# Editing an antibody Fv against a lipoprotein

Target, Lipoprotein (residues unprefixed below): MRVWLGASLMGLLAGCSLPTALAPGKPNVSEITSKTPKDYAQCVLPAWQRETSRTTQTDISNGYRITAPGSLASDEIVEVVKSKNGSLVSLYQGTPWAKSGSLKKVVQDCL

Starting Fv (H: heavy, L: light, each chain numbered sequentially): VH: EVQLVESGGGLVQPGGSLRLSCAASGYTFTDYYMHWVRQAPGKGLEWIGGIDIERDLAIFSPKFKGRFTISADTSKNTAYLQMNSLRAEDTAVYYCARNDDDTGFDYWGQGTLVTVSS VL: DIQMTQSPSSLSASVGDRVTITCRASSSIPSDHLHWYQQKPGKAPKLLIYSASTLYSGVPSRFSGSRSGTDFTLTISSLQPEDFATYYCQQLTAIATFGQGTKVEIK

Folding the sequences together gives this model.
């Protein structure tokens, strides 16, 4: 009988071929919402897809990551995860001179 | 009274090097990004690269990678474009331009002409 | 990288005409990343419209911008003699790209 491997989550496979360049910076938005991660993500995803149609959602530990792809790994990423006081929303805007105000407004409006 | 003033253009032989300067005034230099854009005679605009001055991080069009570098000196409120291994095709007017996250390139310099002639 | 295909490359129109210039992005981009510039001969470009549809300060209201999917449009509602210029779209992400330009000539 083999022991169950919790570390076999799809997240390990998704990240294994990428370099370690995903070092987190300070988020551009860090806020708590009373919405569940699911309800928050359902607010953001369609609005981001209207701006950038290749926007995708992936599961992460205790929540979701929504990614609007950019050029040269300049993606804009919002993560929403379950937290003690609701859900923690973190927006990362990696593009140095072209952070999207419209994508940020959606993140703030959905809180 | 935001001003950007390019200087350092001129005649250079193929294979030579040249450094252009963009002196900024009338605003807080580190609050904005700086970009270099060129225009060959009778041709369109071509983005060379930009610098996040606060982070000292430059990004370039792949076309110019390895030949051109961008830097800034915050003590002089000046950005630089270092051009190496120059070719006739690099003959152009060179502009600097600034932006912030909320706008496009809202202020441009007057341009400085670089002529690469054998 | 994102390519910007601008059309037409040139046009002739009369004073008072409505002029439309289109810029197509090779991939979907946020409207925040699309800007329009005017350039007159011998001068630096000037920002006209930023974030696809926002008029820059001091730009006449006859200029407007819009988006439909990956197509971005600059419109001059009633062409004036001073609008003789070349117009460029720009996508501005980590790698910036200008369209090829549209030369507007007044008949």

All structures and binding outcomes here are predictions from modeled complexes, not measurements.

## Variant 1: L:P30Y + L:L92H + L:I95W

L:P30 in CDR-L1 rests against the target's S100, while L:L92 and L:I95 in CDR-L3 contact W97 and L72, respectively.

Predicted binding is reduced, and the starting design remains the current lead. The model cannot place this variant reliably, so its new contacts are unknown. Introducing aromatic rings at all these contact sites may crowd the interface.

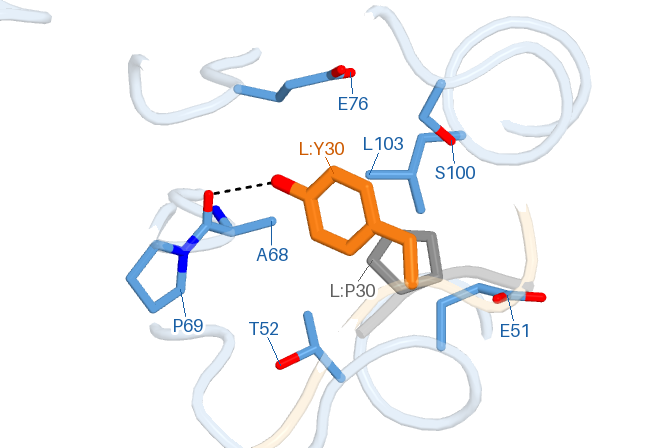
L:P30Y near E51, S100 and L103, with the old side chain gray, the new one orange and target residues blue. Throughout, dashed lines are the polar contacts of just the one model drawn; a bond that most other predictions lack is treated as absent in the text.

## Variant 2: H:H35R + H:G50F + L:S31Y

H:H35 in CDR-H1 lies against W97, which H:G50 in CDR-H2 only grazes. L:S31 hydrogen-bonds to E51 through its backbone.

The predicted effect is negative, and the edits are dropped. No dependable binding geometry emerges. Arginine and phenylalanine both add bulk near W97 and could take up space its indole ring needs.

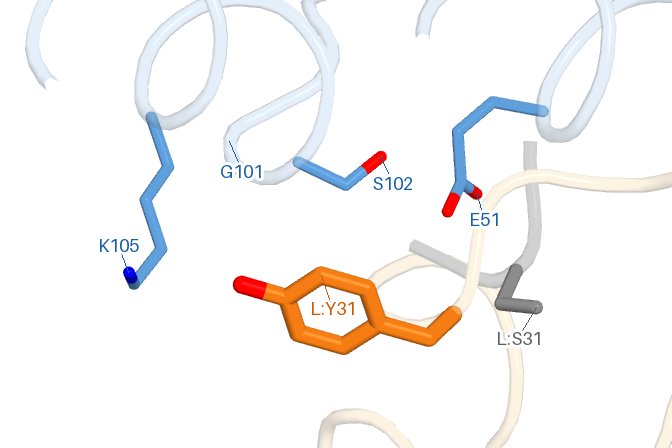
L:S31Y with E51, G101, S102 and K105.

## Variant 3: L:D32L + L:T93I + L:A94I

L:D32 hydrogen-bonds to S100, S102 and the backbone of G101 and S102. L:T93 bonds to S71 and, through its backbone, to W97. L:A94 sits loosely beside S71, S74, T95 and W97.

Predicted affinity falls, leaving the current lead in place. The complex is too uncertain to read, but leucine and isoleucine cannot form the side-chain hydrogen bonds of aspartate and threonine, a plausible cost.

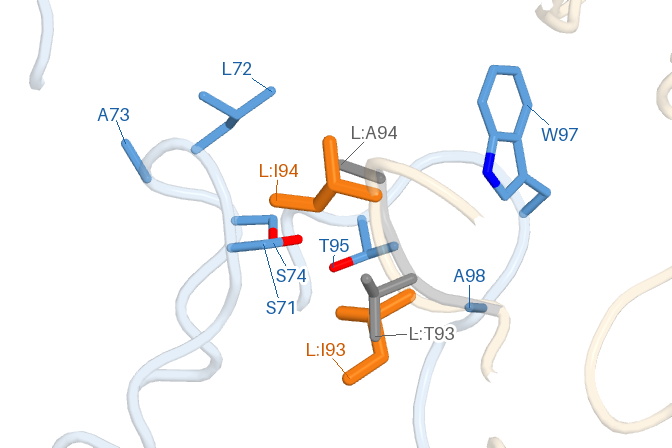
L:T93I + L:A94I laid onto the earlier design's pose, near S71, S74, T95 and W97.

## Variant 4: H:Y33H + H:I59A + H:D100N

H:Y33 lies against P96 and W97 and hydrogen-bonds to K99 and the P96 backbone. H:I59 in CDR-H2 also covers P96 and W97, while H:D100 in CDR-H3 only brushes W97.

This set is predicted to be damaging and is discarded. Its placement is unresolved. Smaller side chains at H:33 and H:59 may leave the hydrophobic P96–W97 surface less well covered.

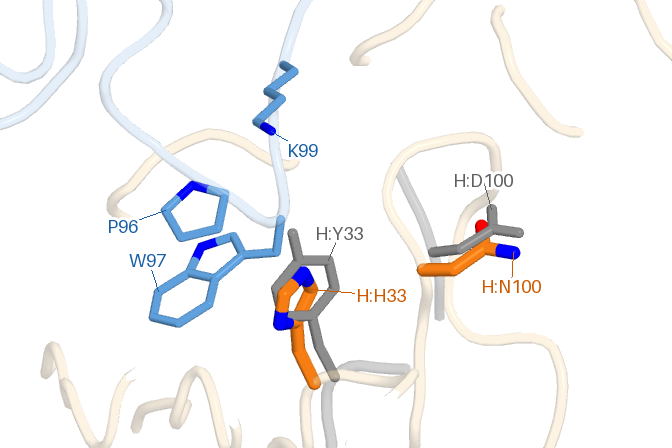
H:Y33H + H:D100N beside P96, W97 and K99.

## Variant 5: H:I59Y + H:D101E + L:S31G

H:I59 contacts P96 and W97, H:D101 forms a salt bridge with K99, and the L:S31 backbone bonds to E51.

Against the current lead, predicted binding is reduced, so nothing carries forward. Without a reliable model, the cause is open. Glutamate keeps the charge but reaches farther, tyrosine adds a broad ring, and glycine may loosen CDR-L1.

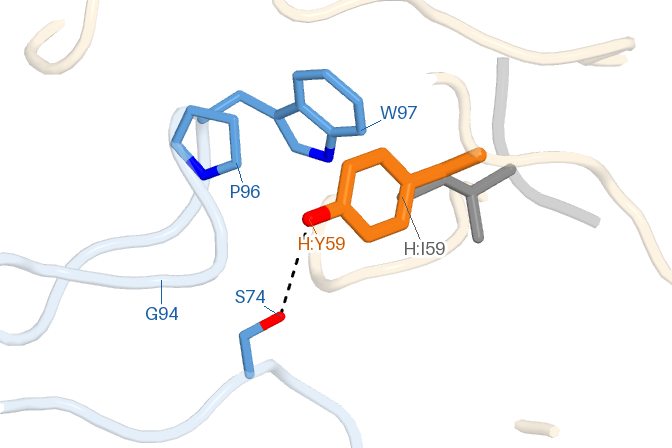
H:I59Y with S74, G94, P96 and W97.

## Variant 6: H:H35F + H:I59L + L:P30Y

H:H35 and H:I59 both contact W97, and L:P30 meets S100.

The predicted effect is negative, and the starting design stays. Again, the model finds no trustworthy arrangement. L:P30Y has now appeared in two unfavorable sets, perhaps because proline helps shape CDR-L1, although the accompanying edits could equally be responsible.

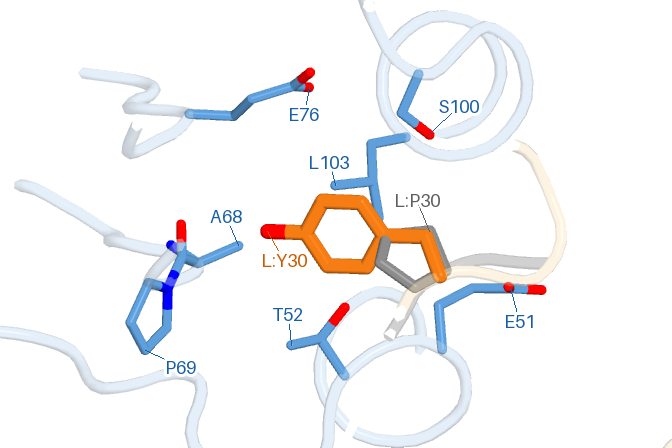
L:P30Y laid onto the earlier design's pose, near E51, T52, S100 and L103.

## Variant 7: L:I29F + L:L92M

L:I29 makes only glancing contact with E51 and T52. L:L92 lies against W97.

Predicted binding is greatly improved, and this becomes the current lead. L:F29 still hardly meets the target, and L:M92 keeps the W97 contact. Elsewhere, L:H33 gains contact with S100, the L:A94 backbone bonds to W97, and H:D102 bonds to the G101 backbone. H:N99 and L:D32 lose their bonds to the backbone of W97 and G101, respectively.

The edited residues' own contacts do not explain the gain. Phenylalanine and flexible methionine may help the light-chain loops settle into a better fit.

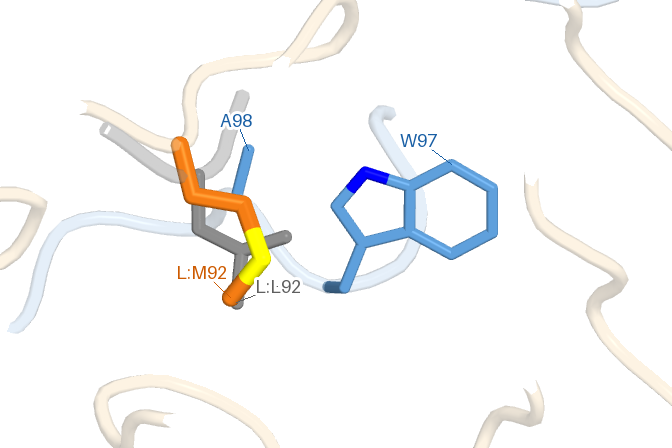
L:L92M beside W97 and A98.

## Variant 8: H:Y33F + H:H35D + L:S27N

In the current lead, H:Y33 covers P96 and W97, H:H35 contacts W97, and L:S27 just reaches R54.

Predicted affinity falls sharply, and the set is dropped. No credible complex is available to inspect. One suspect is the aspartate, since burying a charge beside tryptophan would be costly, but the lost tyrosine hydroxyl may matter too.

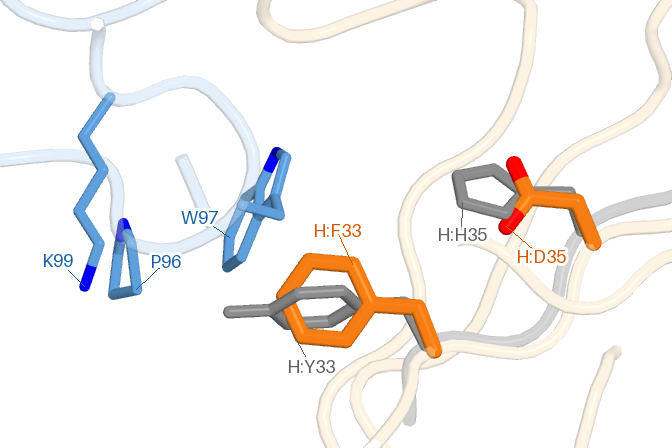
H:Y33F + H:H35D with P96, W97 and K99.

## Variant 9: H:D101L + L:T93I

H:D101 pairs with the positive charge of K99. L:T93 hydrogen-bonds to S71, and its backbone to W97.

The pair is predicted to be strongly damaging, so the current lead stands. The binding geometry is uncertain, but neither hydrocarbon side chain can replace the salt bridge or the bond to S71. These sites probably need polar partners.

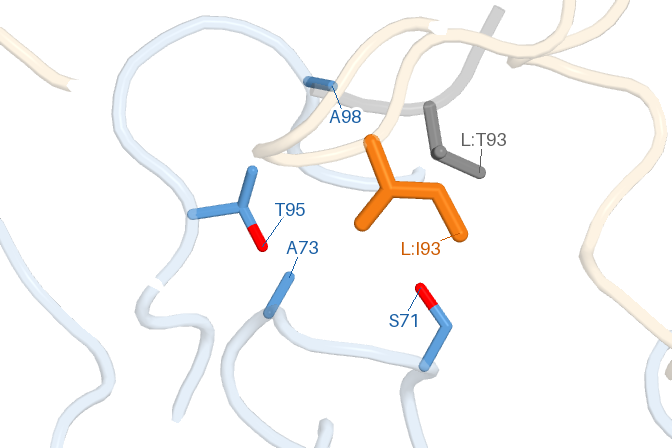
L:T93I near S71, A73, T95 and A98.

## Variant 10: H:L57T + L:S28N + L:D32T

H:L57 in CDR-H2 contacts the target's L22. L:S28 nestles against T52 and S53 with hydrogen bonds along E51–S53, and L:D32 bonds to S100 and S102.

The predicted effect is strongly negative, and none of the edits is kept. The model leaves the placement in doubt. As in variant 3, L:32 loses its carboxylate, and threonine may be too short to serve both serines.

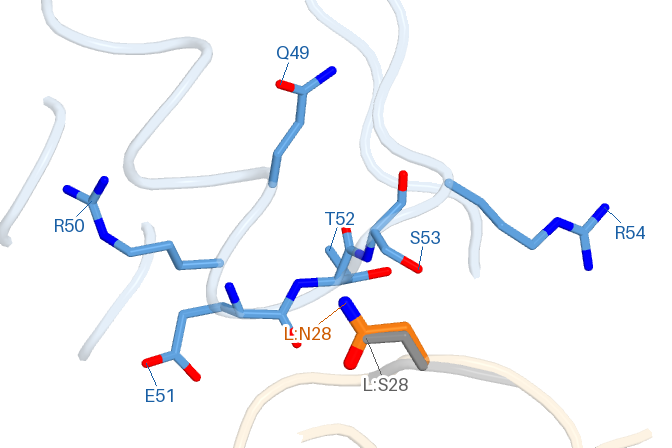
L:S28N laid onto the earlier design's pose, beside E51, T52, S53 and R54.

## Variant 11: L:S31H + L:L34F + L:A94L

L:S31 bonds to E51 through its backbone, L:L34 has no consistent target contact, and the L:A94 backbone bonds to S71 and W97.

Predicted affinity rises, making this the current lead. L:H31 keeps the backbone bond and adds a side-chain hydrogen bond and packing with E51. L:L94 gives up the S71 bond but keeps the one to W97 and now fits against L72, S74, P96 and W97. L:F34 stays out of contact, while L:S28 rearranges its bonds along E51–S53.

Leucine plausibly fills a largely hydrophobic hollow, and histidine offers the glutamate a compact donor. Neither is tested alone.

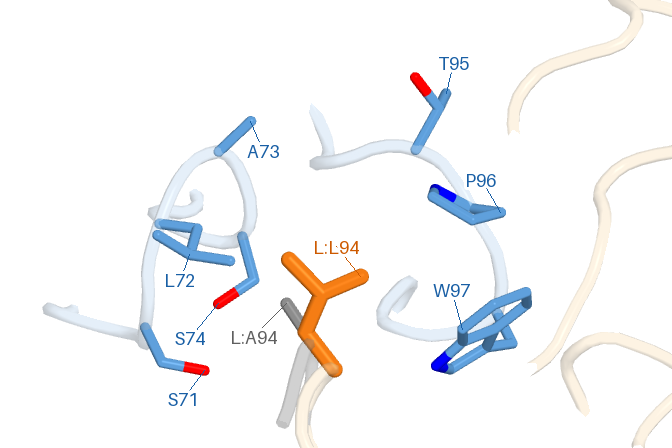
L:A94L among L72, S74, P96 and W97.

## Variant 12: H:I59V + H:N99T + L:S27E

H:I59 contacts W97, H:N99 in CDR-H3 skims it, and L:S27 is at the edge of contact with R54.

This combination is predicted to be advantageous and becomes the current lead. L:E27 forms a salt bridge with R54, while H:V59 and H:T99 behave much like their predecessors. H:W47 loses contact with W97, and T52 loses its bond to L:S28 and its contact with L:P30.

The new charge pair is the likeliest contributor, and the neutral asparagine in variant 8 could not have formed it. The heavy-chain edits may also help.

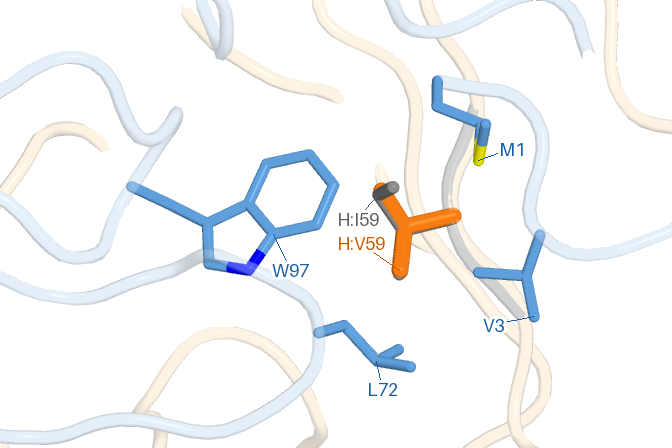
H:I59V, with the old binder laid onto the new pose, near M1, V3, L72 and W97.

## Variant 13: H:Y33F + L:H33S

H:Y33 covers P96 and W97 and hydrogen-bonds to K99. L:H33 in CDR-L1 bonds to the A98 backbone and lies against A98 and S100.

Predicted binding is reduced, and the current lead is retained. H:F33 preserves the packing but has no hydroxyl for K99, while the short L:S33 makes no lasting target contact. Both losses probably loosen the hold on this loop.

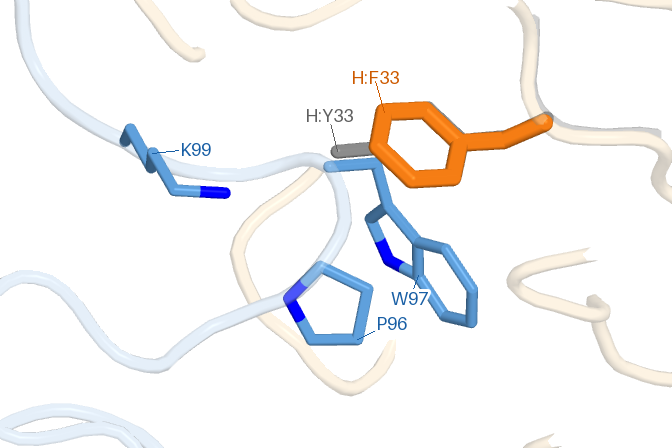
H:Y33F beside P96, W97 and K99.

## Variant 14: H:R55G + H:V59K + L:S28D

H:R55 in CDR-H2 sits near the similarly charged K99, and H:V59 contacts W97. L:S28 rests on T52 and bonds to the S53 backbone.

The set is predicted to be tolerated, with binding about unchanged, and is not adopted. H:G55 removes the close approach of positive charges. H:K59 still contacts W97, presumably through its hydrocarbon stem, and L:M92 regains contact there. L:D28 keeps serine's contacts and adds a bond to the S53 side chain. These changes may be minor or offset by costs the contacts do not show.

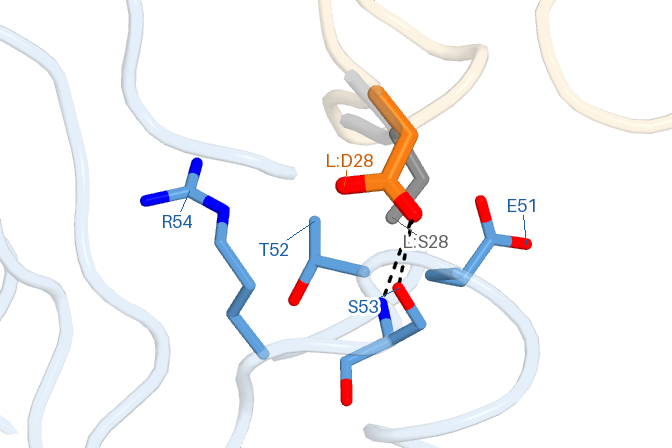
L:S28D with E51, T52, S53 and R54.

## Variant 15: H:Y33H + L:S28G

H:Y33 engages P96, W97 and K99, while L:S28 holds T52 and the S53 backbone.

Predicted affinity falls, so the current lead stays. The binder shifts on the target. H:H33 retains only W97, and L:G28 has just a backbone bond to T52. L:H33 gains contact with K99, but H:D101 loses its salt bridge to that lysine. Trimming both side chains likely weakens the supports that orient the Fv.

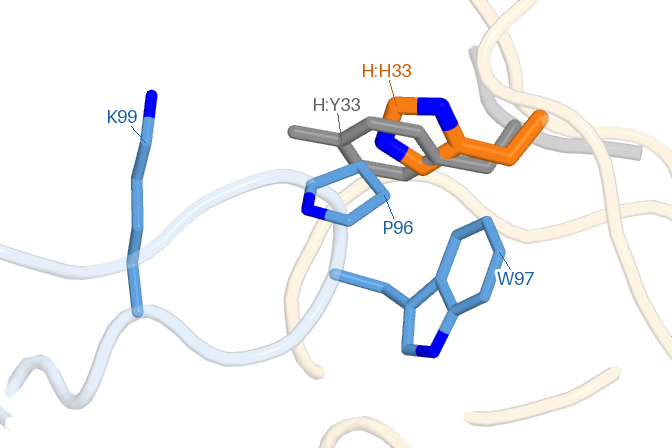
H:Y33H near P96, W97 and K99.

## The final design and what the target wants

Variant 12 is the best overall, carrying H:I59V + H:N99T + L:S27E + L:I29F + L:S31H + L:L34F + L:L92M + L:A94L. Its predicted binding is greatly improved over the start, with moderate confidence in the modeled interface.

Final sequence: VH: EVQLVESGGGLVQPGGSLRLSCAASGYTFTDYYMHWVRQAPGKGLEWIGGIDIERDLAVFSPKFKGRFTISADTSKNTAYLQMNSLRAEDTAVYYCARTDDDTGFDYWGQGTLVTVSS VL: DIQMTQSPSSLSASVGDRVTITCRASESFPHDHFHWYQQKPGKAPKLLIYSASTLYSGVPSRFSGSRSGTDFTLTISSLQPEDFATYYCQQMTLIATFGQGTKVEIK

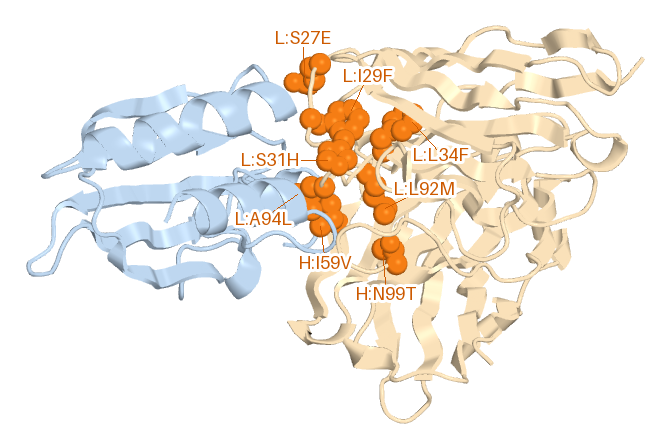
The final complex, with the target pale blue, the binder pale orange and side chains that differ from the start as orange spheres.

The predictions favor close packing around the target's P96–W97 loop, with tyrosine at H:33, histidine at H:35 and leucine at L:94, which also reaches L72 alongside L:I95. Methionine suits L:92 when paired with L:F29. H:59 accommodates valine or lysine, although sets with alanine, leucine or tyrosine there fare worse.

Around that core, they favor matched polar partners: H:D101 and the H:Y33 hydroxyl for K99, L:H33 for the A98 backbone, and L:D32 for S100 and S102. Along E51–R54, they favor L:H31 and framework L:R67 for E51, serine or aspartate at L:28, and L:E27 for R54.

Changes to avoid, on these predictions, are replacing H:Y33, H:H35, L:P30 or L:H33, and putting hydrophobic side chains at H:101, L:32 or L:93. Every edit was tested in combination, so each single-position preference remains an inference.